This site on dTDP-4-dehydrorhamnose 3,5-epimerase posed a problem of mixed chemistry. Acidic side chains, arginines and exposed backbone lay among small hydrophobic patches, so a binder had to cover nonpolar surface while accommodating charges of both signs.

Target sequence: MKVHPTRLPECLIVEPQVFGDARGFFCEQWNAQRYAEHGIAMTAVQANLSRSARGVLRGLHYQLPNPQGKLVSVLEGEAFDVAVDIRRGSPRFGQWVGVVLSAANQRQFWVPPGFAHGFAVTSESCLFHYFCSTPYDGPADKAIHWDDPQLAIDWPIARPSLSAKDERAPRLSEVEPQLLPDYTA

Starting minibinder, 90 residues: MKREERRKILKPIFEQAVKEGIPSGPVSLLYQVLNQEGIKDRAARREIYGVFYDLLDYIKDNDLSEEEKQKAIEEAEEKILDIIDKFENQ

Folding the sequences together gives this model.
Amino acid sequence: MKVHPTRLPECLIVEPQVFGDARGFFCEQWNAQRYAEHGIAMTAVQANLSRSARGVLRGLHYQLPNPQGKLVSVLEGEAFDVAVDIRRGSPRFGQWVGVVLSAANQRQFWVPPGFAHGFAVTSESCLFHYFCSTPYDGPADKAIHWDDPQLAIDWPIARPSLSAKDERAPRLSEVEPQLLPDYTA
Amino acid sequence: MKREERRKILKPIFEQAVKEGIPSGPVSLLYQVLNQEGIKDRAARREIYGVFYDLLDYIKDNDLSEEEKQKAIEEAEEKILDIIDKFENQ
């Protein structure tokens, strides 16, 4: 198992070891102790699975109170997966990183609590899976506009298909400070 | 020439995408090429992705001969190269 920091150093790319032969493959997708030894210390209390078509974009989402860490995988297809540092007082506040996740590359992406998360489907269909460190809390679920010009996220997609909620989400600068997580050094 | 070098880089990506009929992989290759070529303008990149996805939809939605597919690829390549030239000349 290899783990790489990104330009947002708390956000990690995970490359699980894949064991394969002519019949197929096997890889470990989660191991609480092994992942904690590599800097991913979470209690995986919920897992979510979705299927989305090409051009679907979901995000940017976060939860406050009860912020979520997410370990993201793509089980079929490909997605451009994004994390944004939205912690008040962070030296990287408003910076983002994007990672290509696919069934072909077997990568996972760790998005810790305090980051907003989104993805864009770049394959015909995408089977998208993630473990969460806290359960979904509908009243706490919040969004930031996917195309915020100050974030300037370089989405590899022309005309996304969005939910009404995501299309109308506020820009980061429009969010009241008390509705953003705090940075702790 | 930058334009002709870029055509050589783009062509295999489009041929792979059309031949396989599956958009997985070619988009990530296109993303990498645009980064390597220093094409940073977000409006330009969004237009380029538009041309690429329109080609894939056109190929998927029509029963084209191999000659018709090759012509569609060449037209998409020229559109993308024109977009790049337009934004680099500003």
């Amino acid at each position: 198992m290899k783990v790489h920091p990104t330009r947002l150093p708390e956000c990690l790319i995970v490359e699980p070891q894949v064991f394969g032969d002519a019949r197929g493959f096997f890889c470990e997708q989660w191991n609480a102790q092994r992942y904690a030894e590599h800097g991913i210390a979470m209690t995986a209390v919920q897992a979510n699975l979705s299927r989305s078509a090409r051009g679907v974009l979901r995000g940017l989402h976060y939860q406050l109170p009860n912020p979520q860490g997410k370990l993201v995988s793509v089980l079929e297809g490909e997605a451009f997966d994004v994390a944004v540092d939205i912690r008040r007082g962070s030296p990287r506040f408003g910076q983002w990183v994007g990672v290509v996740l696919s069934a072909a590359n077997q990568r996972q992406f760790w998005v810790p609590p305090g980051f907003a998360h989104g993805f864009a489907v770049t394959s015909e269909s995408c089977l998208f899976h993630y473990f969460c460190s806290t359960p979904y809390d509908g009243p706490a679920d919040k969004a930031i506009h996917w195309d915020d010009p100050q974030l300037a996220i370089d989405w590899p997609i022309a005309r996304p298909s969005l939910s009404a909620k995501d299309e109308r989400a506020p820009r980061l600068s429009e969010v009241e400070p008390q509705l953003l997580p705090d940075y702790t050094a | 020439m930058k334009r002709e070098e870029r055509r050589k880089i783009l062509k295999p990506i489009f041929e792979q995408a059309v031949k396989e009929g599956i958009p997985s992989g070619p988009v990530s290759l296109l993303y990498q090429v645009l980064n390597q070529e220093g094409i940073k303008d977000r409006a330009a990149r969004r237009e380029i992705y538009g041309v690429f996805y329109d080609l894939l939809d056109y190929i998927k939605d029509n029963d084209l001969s191999e000659e018709e597919k090759q012509k569609a690829i060449e037209e998409a390549e020229e559109k993308i190269l024109d977009i790049i030239d337009k934004f680099e000349n500003q």

All structures and outcomes here were computed, and none was measured in a laboratory.

At the start, binder helix 2 and the loop before it lay against target E78, F80, V100 and T122. Along binder helix 3, R42, R45 and R46 faced target D147 and D154, Y49 and Y53 met target P156 and I157, and D54, D57 and K60 paired with target R159, R54 and E124, respectively. Each step was compared with its parent, the best design up to that point.

## Step 1: positions 23 and 50

The predicted binding verdict on P23→L/G50→L was that it worsened. Binder P23 had grazed target S123, whereas L23 found no lasting partner. In helix 3, L50 settled against target A158, and binder R46 lost its contact there. The leucine may have crowded a space that glycine left open, although losing the loop proline could also have mattered. The parent was kept.

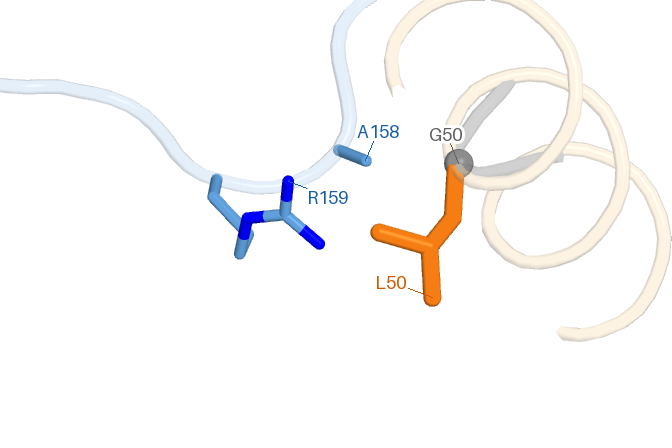
G50→L near target A158 and R159, with the old side chain in gray, the new in orange and target residues in blue. Throughout, dashed lines are the polar contacts of just the one model drawn; only those that persist from model to model count as bonds in the text.

## Step 2: positions 53 and 56

Carrying Y53→M/L56→E, the binder was about unchanged in predicted binding. M53 kept the tyrosine's packing against target R54 and I157 and added A158, but lost the hydrogen bond to the P156 backbone. E56 formed a salt bridge with target R54, which leucine had only brushed. Gain and loss may have cancelled, and neither change was carried forward.

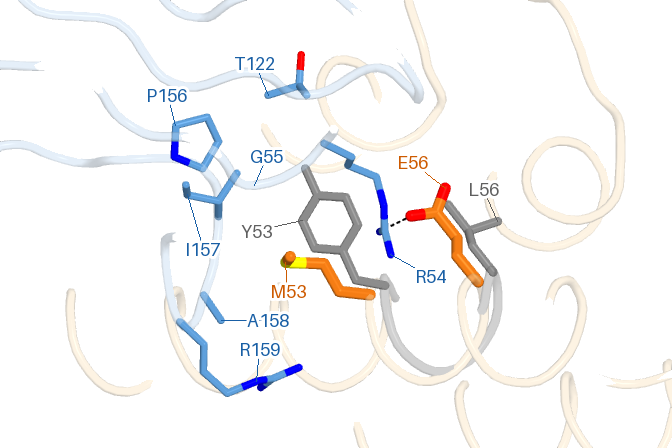
Y53→M/L56→E near target R54, P156, I157 and A158.

## Step 3: positions 42 and 46

With R42→K/R46→D, predicted binding went down sharply. Both arginines had paired with target D147, and R46 had also rested on target W146 and A158. The variant could not be placed reliably, so its contacts were unknown, but repulsion between binder D46 and target D147 was a plausible cause. The parent stood.

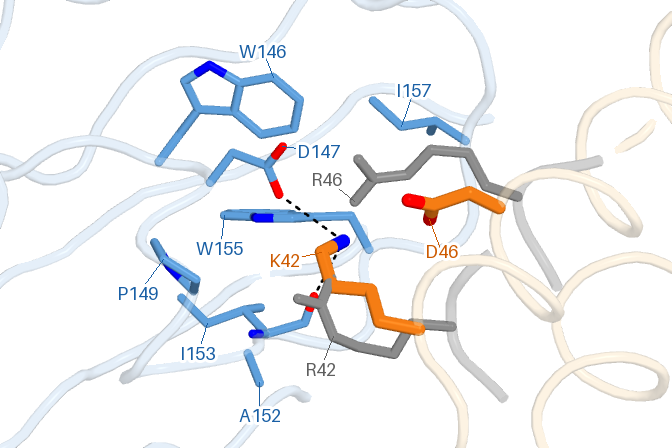
R42→K/R46→D near target W146, D147 and A152.

## Step 4: positions 28 and 53

From what the model said, S28→D/Y53→K likely diminished binding greatly. Binder S28 had hydrogen-bonded to target E78, and Y53 had lain against target R54. No trustworthy arrangement emerged for the variant. On the parent's geometry, each change would have brought like charges together, so either could have been responsible. Both were dropped.

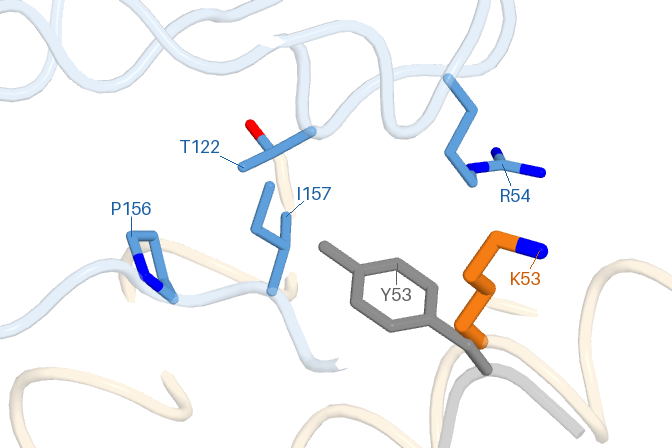
Y53→K near target R54, P156 and I157.

## Step 5: positions 42 and 45

The verdict on R42→K/R45→K was that predicted binding held about steady. The lysines preserved the salt bridges to target D147 and D154. The arginines' packing against target A152 and D154 disappeared, while binder Y31 gained contact with D154. Charge therefore seemed more important here than shape, which pointed to R46→D as the likelier culprit in step 3. The parent was retained.

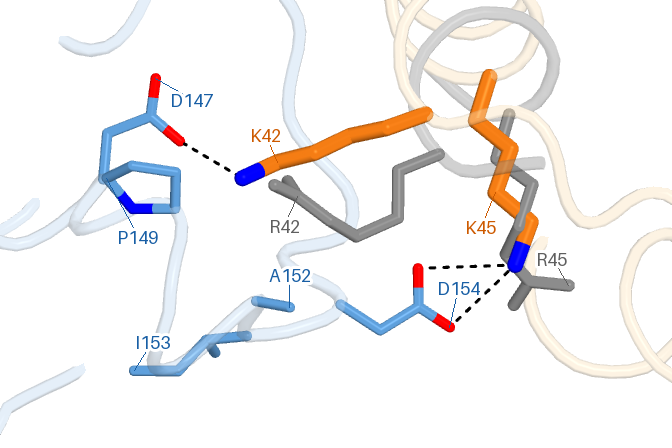
R42→K/R45→K near target D147, A152 and D154.

## Step 6: positions 24 and 53

Carrying S24→D/Y53→D, the binder improved on its parent in predicted binding. D24, like the serine, only skimmed the target around G77 and E78. D53 gave up the ring's packing and the hydrogen bond to target P156 for a salt bridge with target R54. That pairing was the more evident explanation, though neither change was tested alone. This variant became the parent.

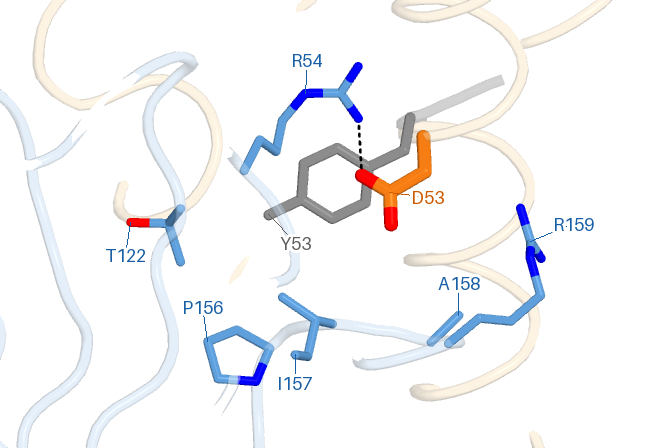
Y53→D near target R54, P156 and I157.

## Step 7: positions 42 and 57

With R42→M/D57→E, modelled binding fell steeply. M42 still touched target A152 but could reproduce neither the arginine's salt bridge to D147 nor its hydrogen bond to the I153 backbone. Binder E57, despite keeping its charge, lost the bridge to target R54 and merely grazed R159. Losing ion pairs at well-separated points on helix 3 probably explained the drop, and the variant was discarded.

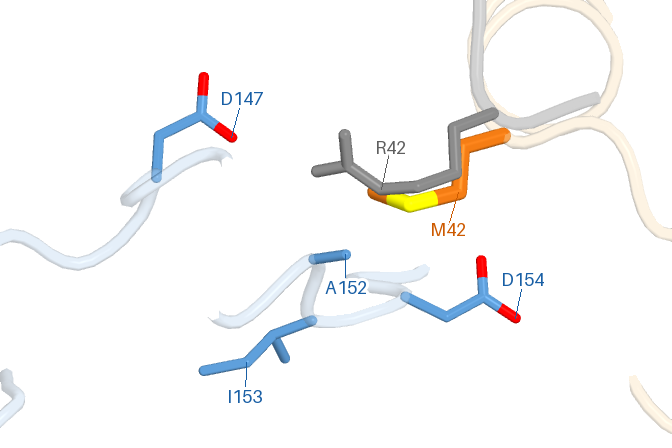
R42→M near target D147, A152 and I153.

## Step 8: positions 46 and 49

According to the model, R46→K/Y49→F likely weakened binding. F49 covered target P156 and I157 as tyrosine had. K46 stayed against target A158 but no longer paired with D147, suggesting that this position needed arginine's reach or geometry as well as its charge. A role for the missing tyrosine hydroxyl could not be excluded. The parent stayed.

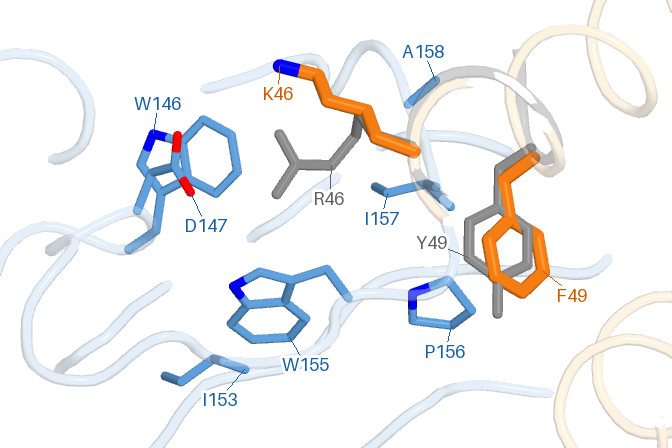
R46→K/Y49→F near target D147, P156, I157 and A158.

## Step 9: positions 50 and 53

For G50→R/D53→Y, the computed verdict was worse binding. Where glycine had made little contact, R50 pressed a positive charge against target R159, and binder R46 again lost touch with target A158. Y53 restored packing against target R54 and I157 at the cost of the salt bridge. Both changes plausibly spoiled the charge match, and neither was kept.

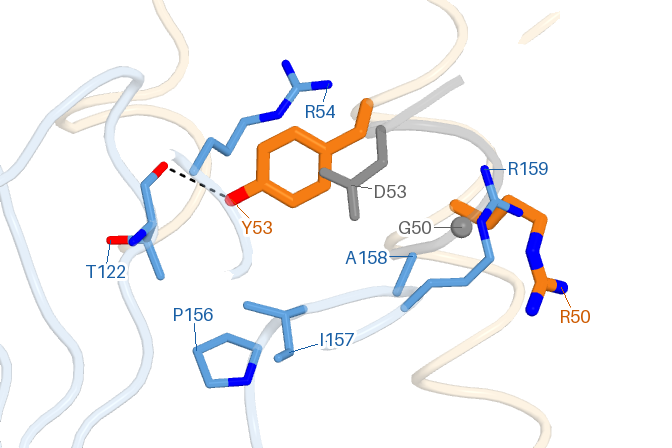
G50→R/D53→Y near target R54, I157, A158 and R159.

## Step 10: positions 24 and 31

Carrying D24→W/Y31→N, the binder was severely impaired in predicted binding. W24 made closer contact than aspartate had, lying against target G77, A103 and A104. However, the short N31 lost the tyrosine's hold on target F80. Binder S28 also left target V100, and binder R45 lost its bridge to D154, suggesting a wider shift that either change could have caused. The parent was kept.

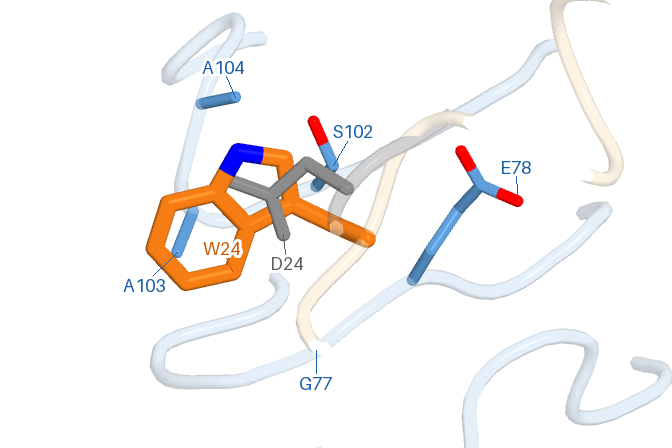
D24→W near target G77, A103 and A104.

## Step 11: positions 46 and 50

With R46→D/G50→K, expected binding dropped a long way, and the model settled on no dependable placement. Judging from the parent, D46 would have faced target D147 in place of a salt bridge, and K50 would have approached target R159. This reading agreed with steps 3 and 9. Neither change survived.

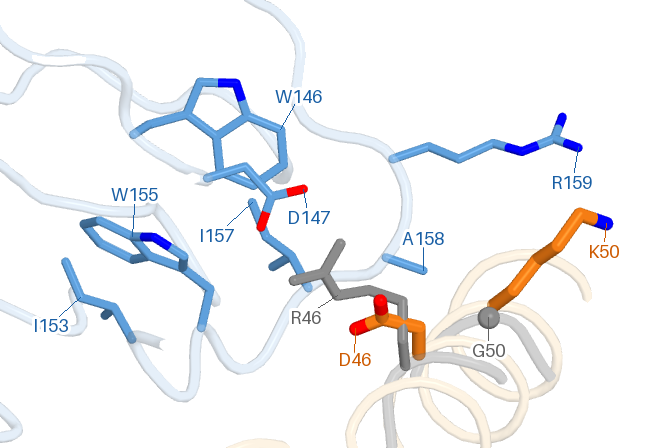
R46→D/G50→K near target D147, A158 and R159.

## Step 12: positions 24 and 27

The model indicated that D24→W/V27→T likely diminished binding greatly. W24 leaned on target A104. T27 kept valine's contact with target T122 and added a hydrogen bond to its backbone, but lost P156. These contacts did not explain so large a fall, although its recurrence with W24 cast suspicion on the bulky ring. The parent stood.

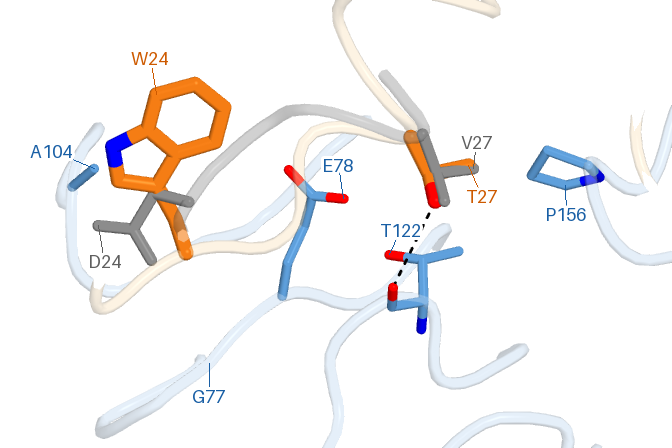
D24→W/V27→T near target A104, T122 and P156.

## Step 13: positions 24 and 31

The predicted binding verdict on D24→E/Y31→R was that it improved. Longer than aspartate by a methylene, E24 hydrogen-bonded to the backbone of target G77 and A104 and nestled against G77 and E78. R31 preserved the tyrosine's packing against target F80 while adding a salt bridge to D154. Either gain could have driven the result, and both changes passed into the new parent.

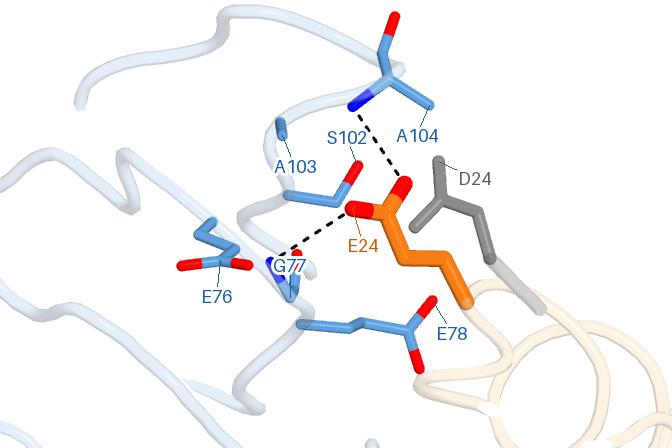
D24→E near target G77, E78 and A104.

## Step 14: positions 45 and 46

Carrying R45→Y/R46→I, the binder fell far below its parent in predicted binding. Its position on the target was uncertain, but neither new side chain could have replaced the arginines' salt bridges to target D154 and D147. That loss was the probable cause, and the changes were dropped.

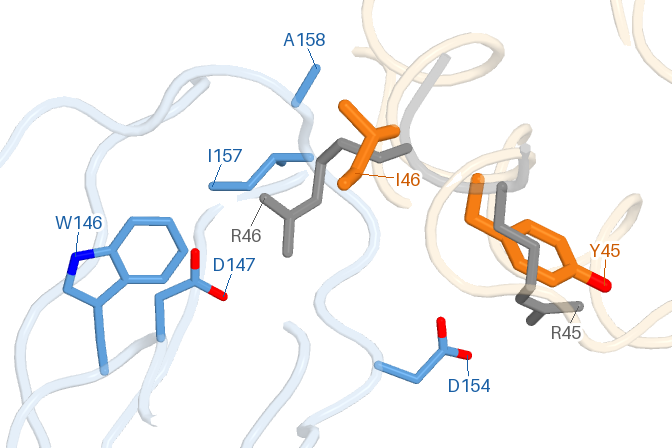
R45→Y/R46→I, laid onto the parent's pose, near target D147, D154 and A158.

## Step 15: positions 24 and 42

With E24→F/R42→M, predicted binding went down heavily, and no reliable complex emerged. F24 lacked the carboxylate that had reached the backbone of target G77 and A104, while M42 lacked the charge that had paired with target D147. The result echoed steps 7, 10 and 12 without separating the two changes. The parent was retained.

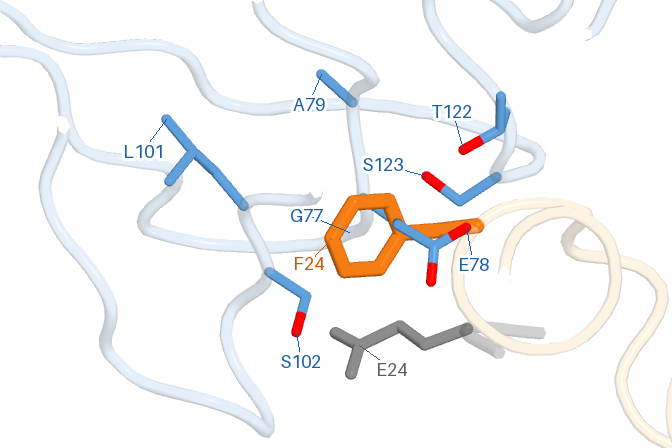
E24→F, laid onto the parent's pose, near target G77, E78 and S102.

## The final design and the site's preferences

The best design came from step 13. It differed from the start by S24→E/Y31→R/Y53→D, had a confidently modelled interface and was predicted to bind far better.

Final sequence: MKREERRKILKPIFEQAVKEGIPEGPVSLLRQVLNQEGIKDRAARREIYGVFDDLLDYIKDNDLSEEEKQKAIEEAEEKILDIIDKFENQ

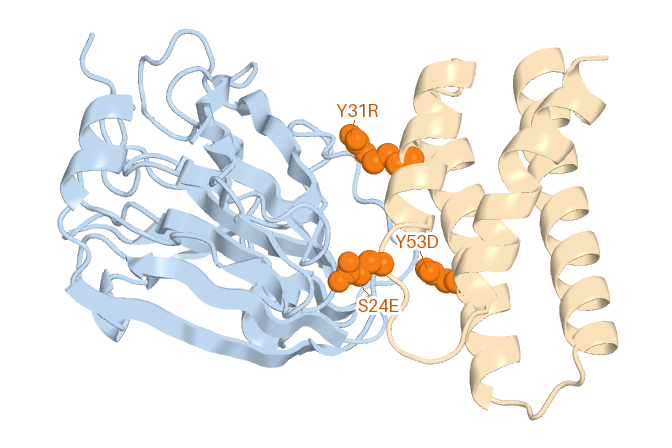
The final complex, with the target in pale blue, the binder in pale orange and the side chains from S24→E/Y31→R/Y53→D as orange spheres.

The predictions favored a binder whose charges complemented the site patch by patch, although paired changes left each individual preference an inference. Target D147 and D154 called for positive residues at binder positions 42, 45 and 46, with lysine tolerated at 42 and 45 and arginine preferred at 46. Further along helix 3, binder D53 and D57 paired with target R54, binder D54 with target R159, and binder K60 with target E124.

Elsewhere, the favored binder used E24 to reach target backbone, G25 and S28 to hydrogen-bond with target E78, and R31 to span target F80 and D154. Binder V27 and Y49 supplied nonpolar cover around target T122, P156 and I157. The predictions disfavored variants with aromatic rings at binder position 24, a short polar residue at 31, uncharged replacements along 42, 45 and 46, or large side chains at 50. They also argued against facing like charges, as with an acid at 28 or 46 or a base at 50 or 53.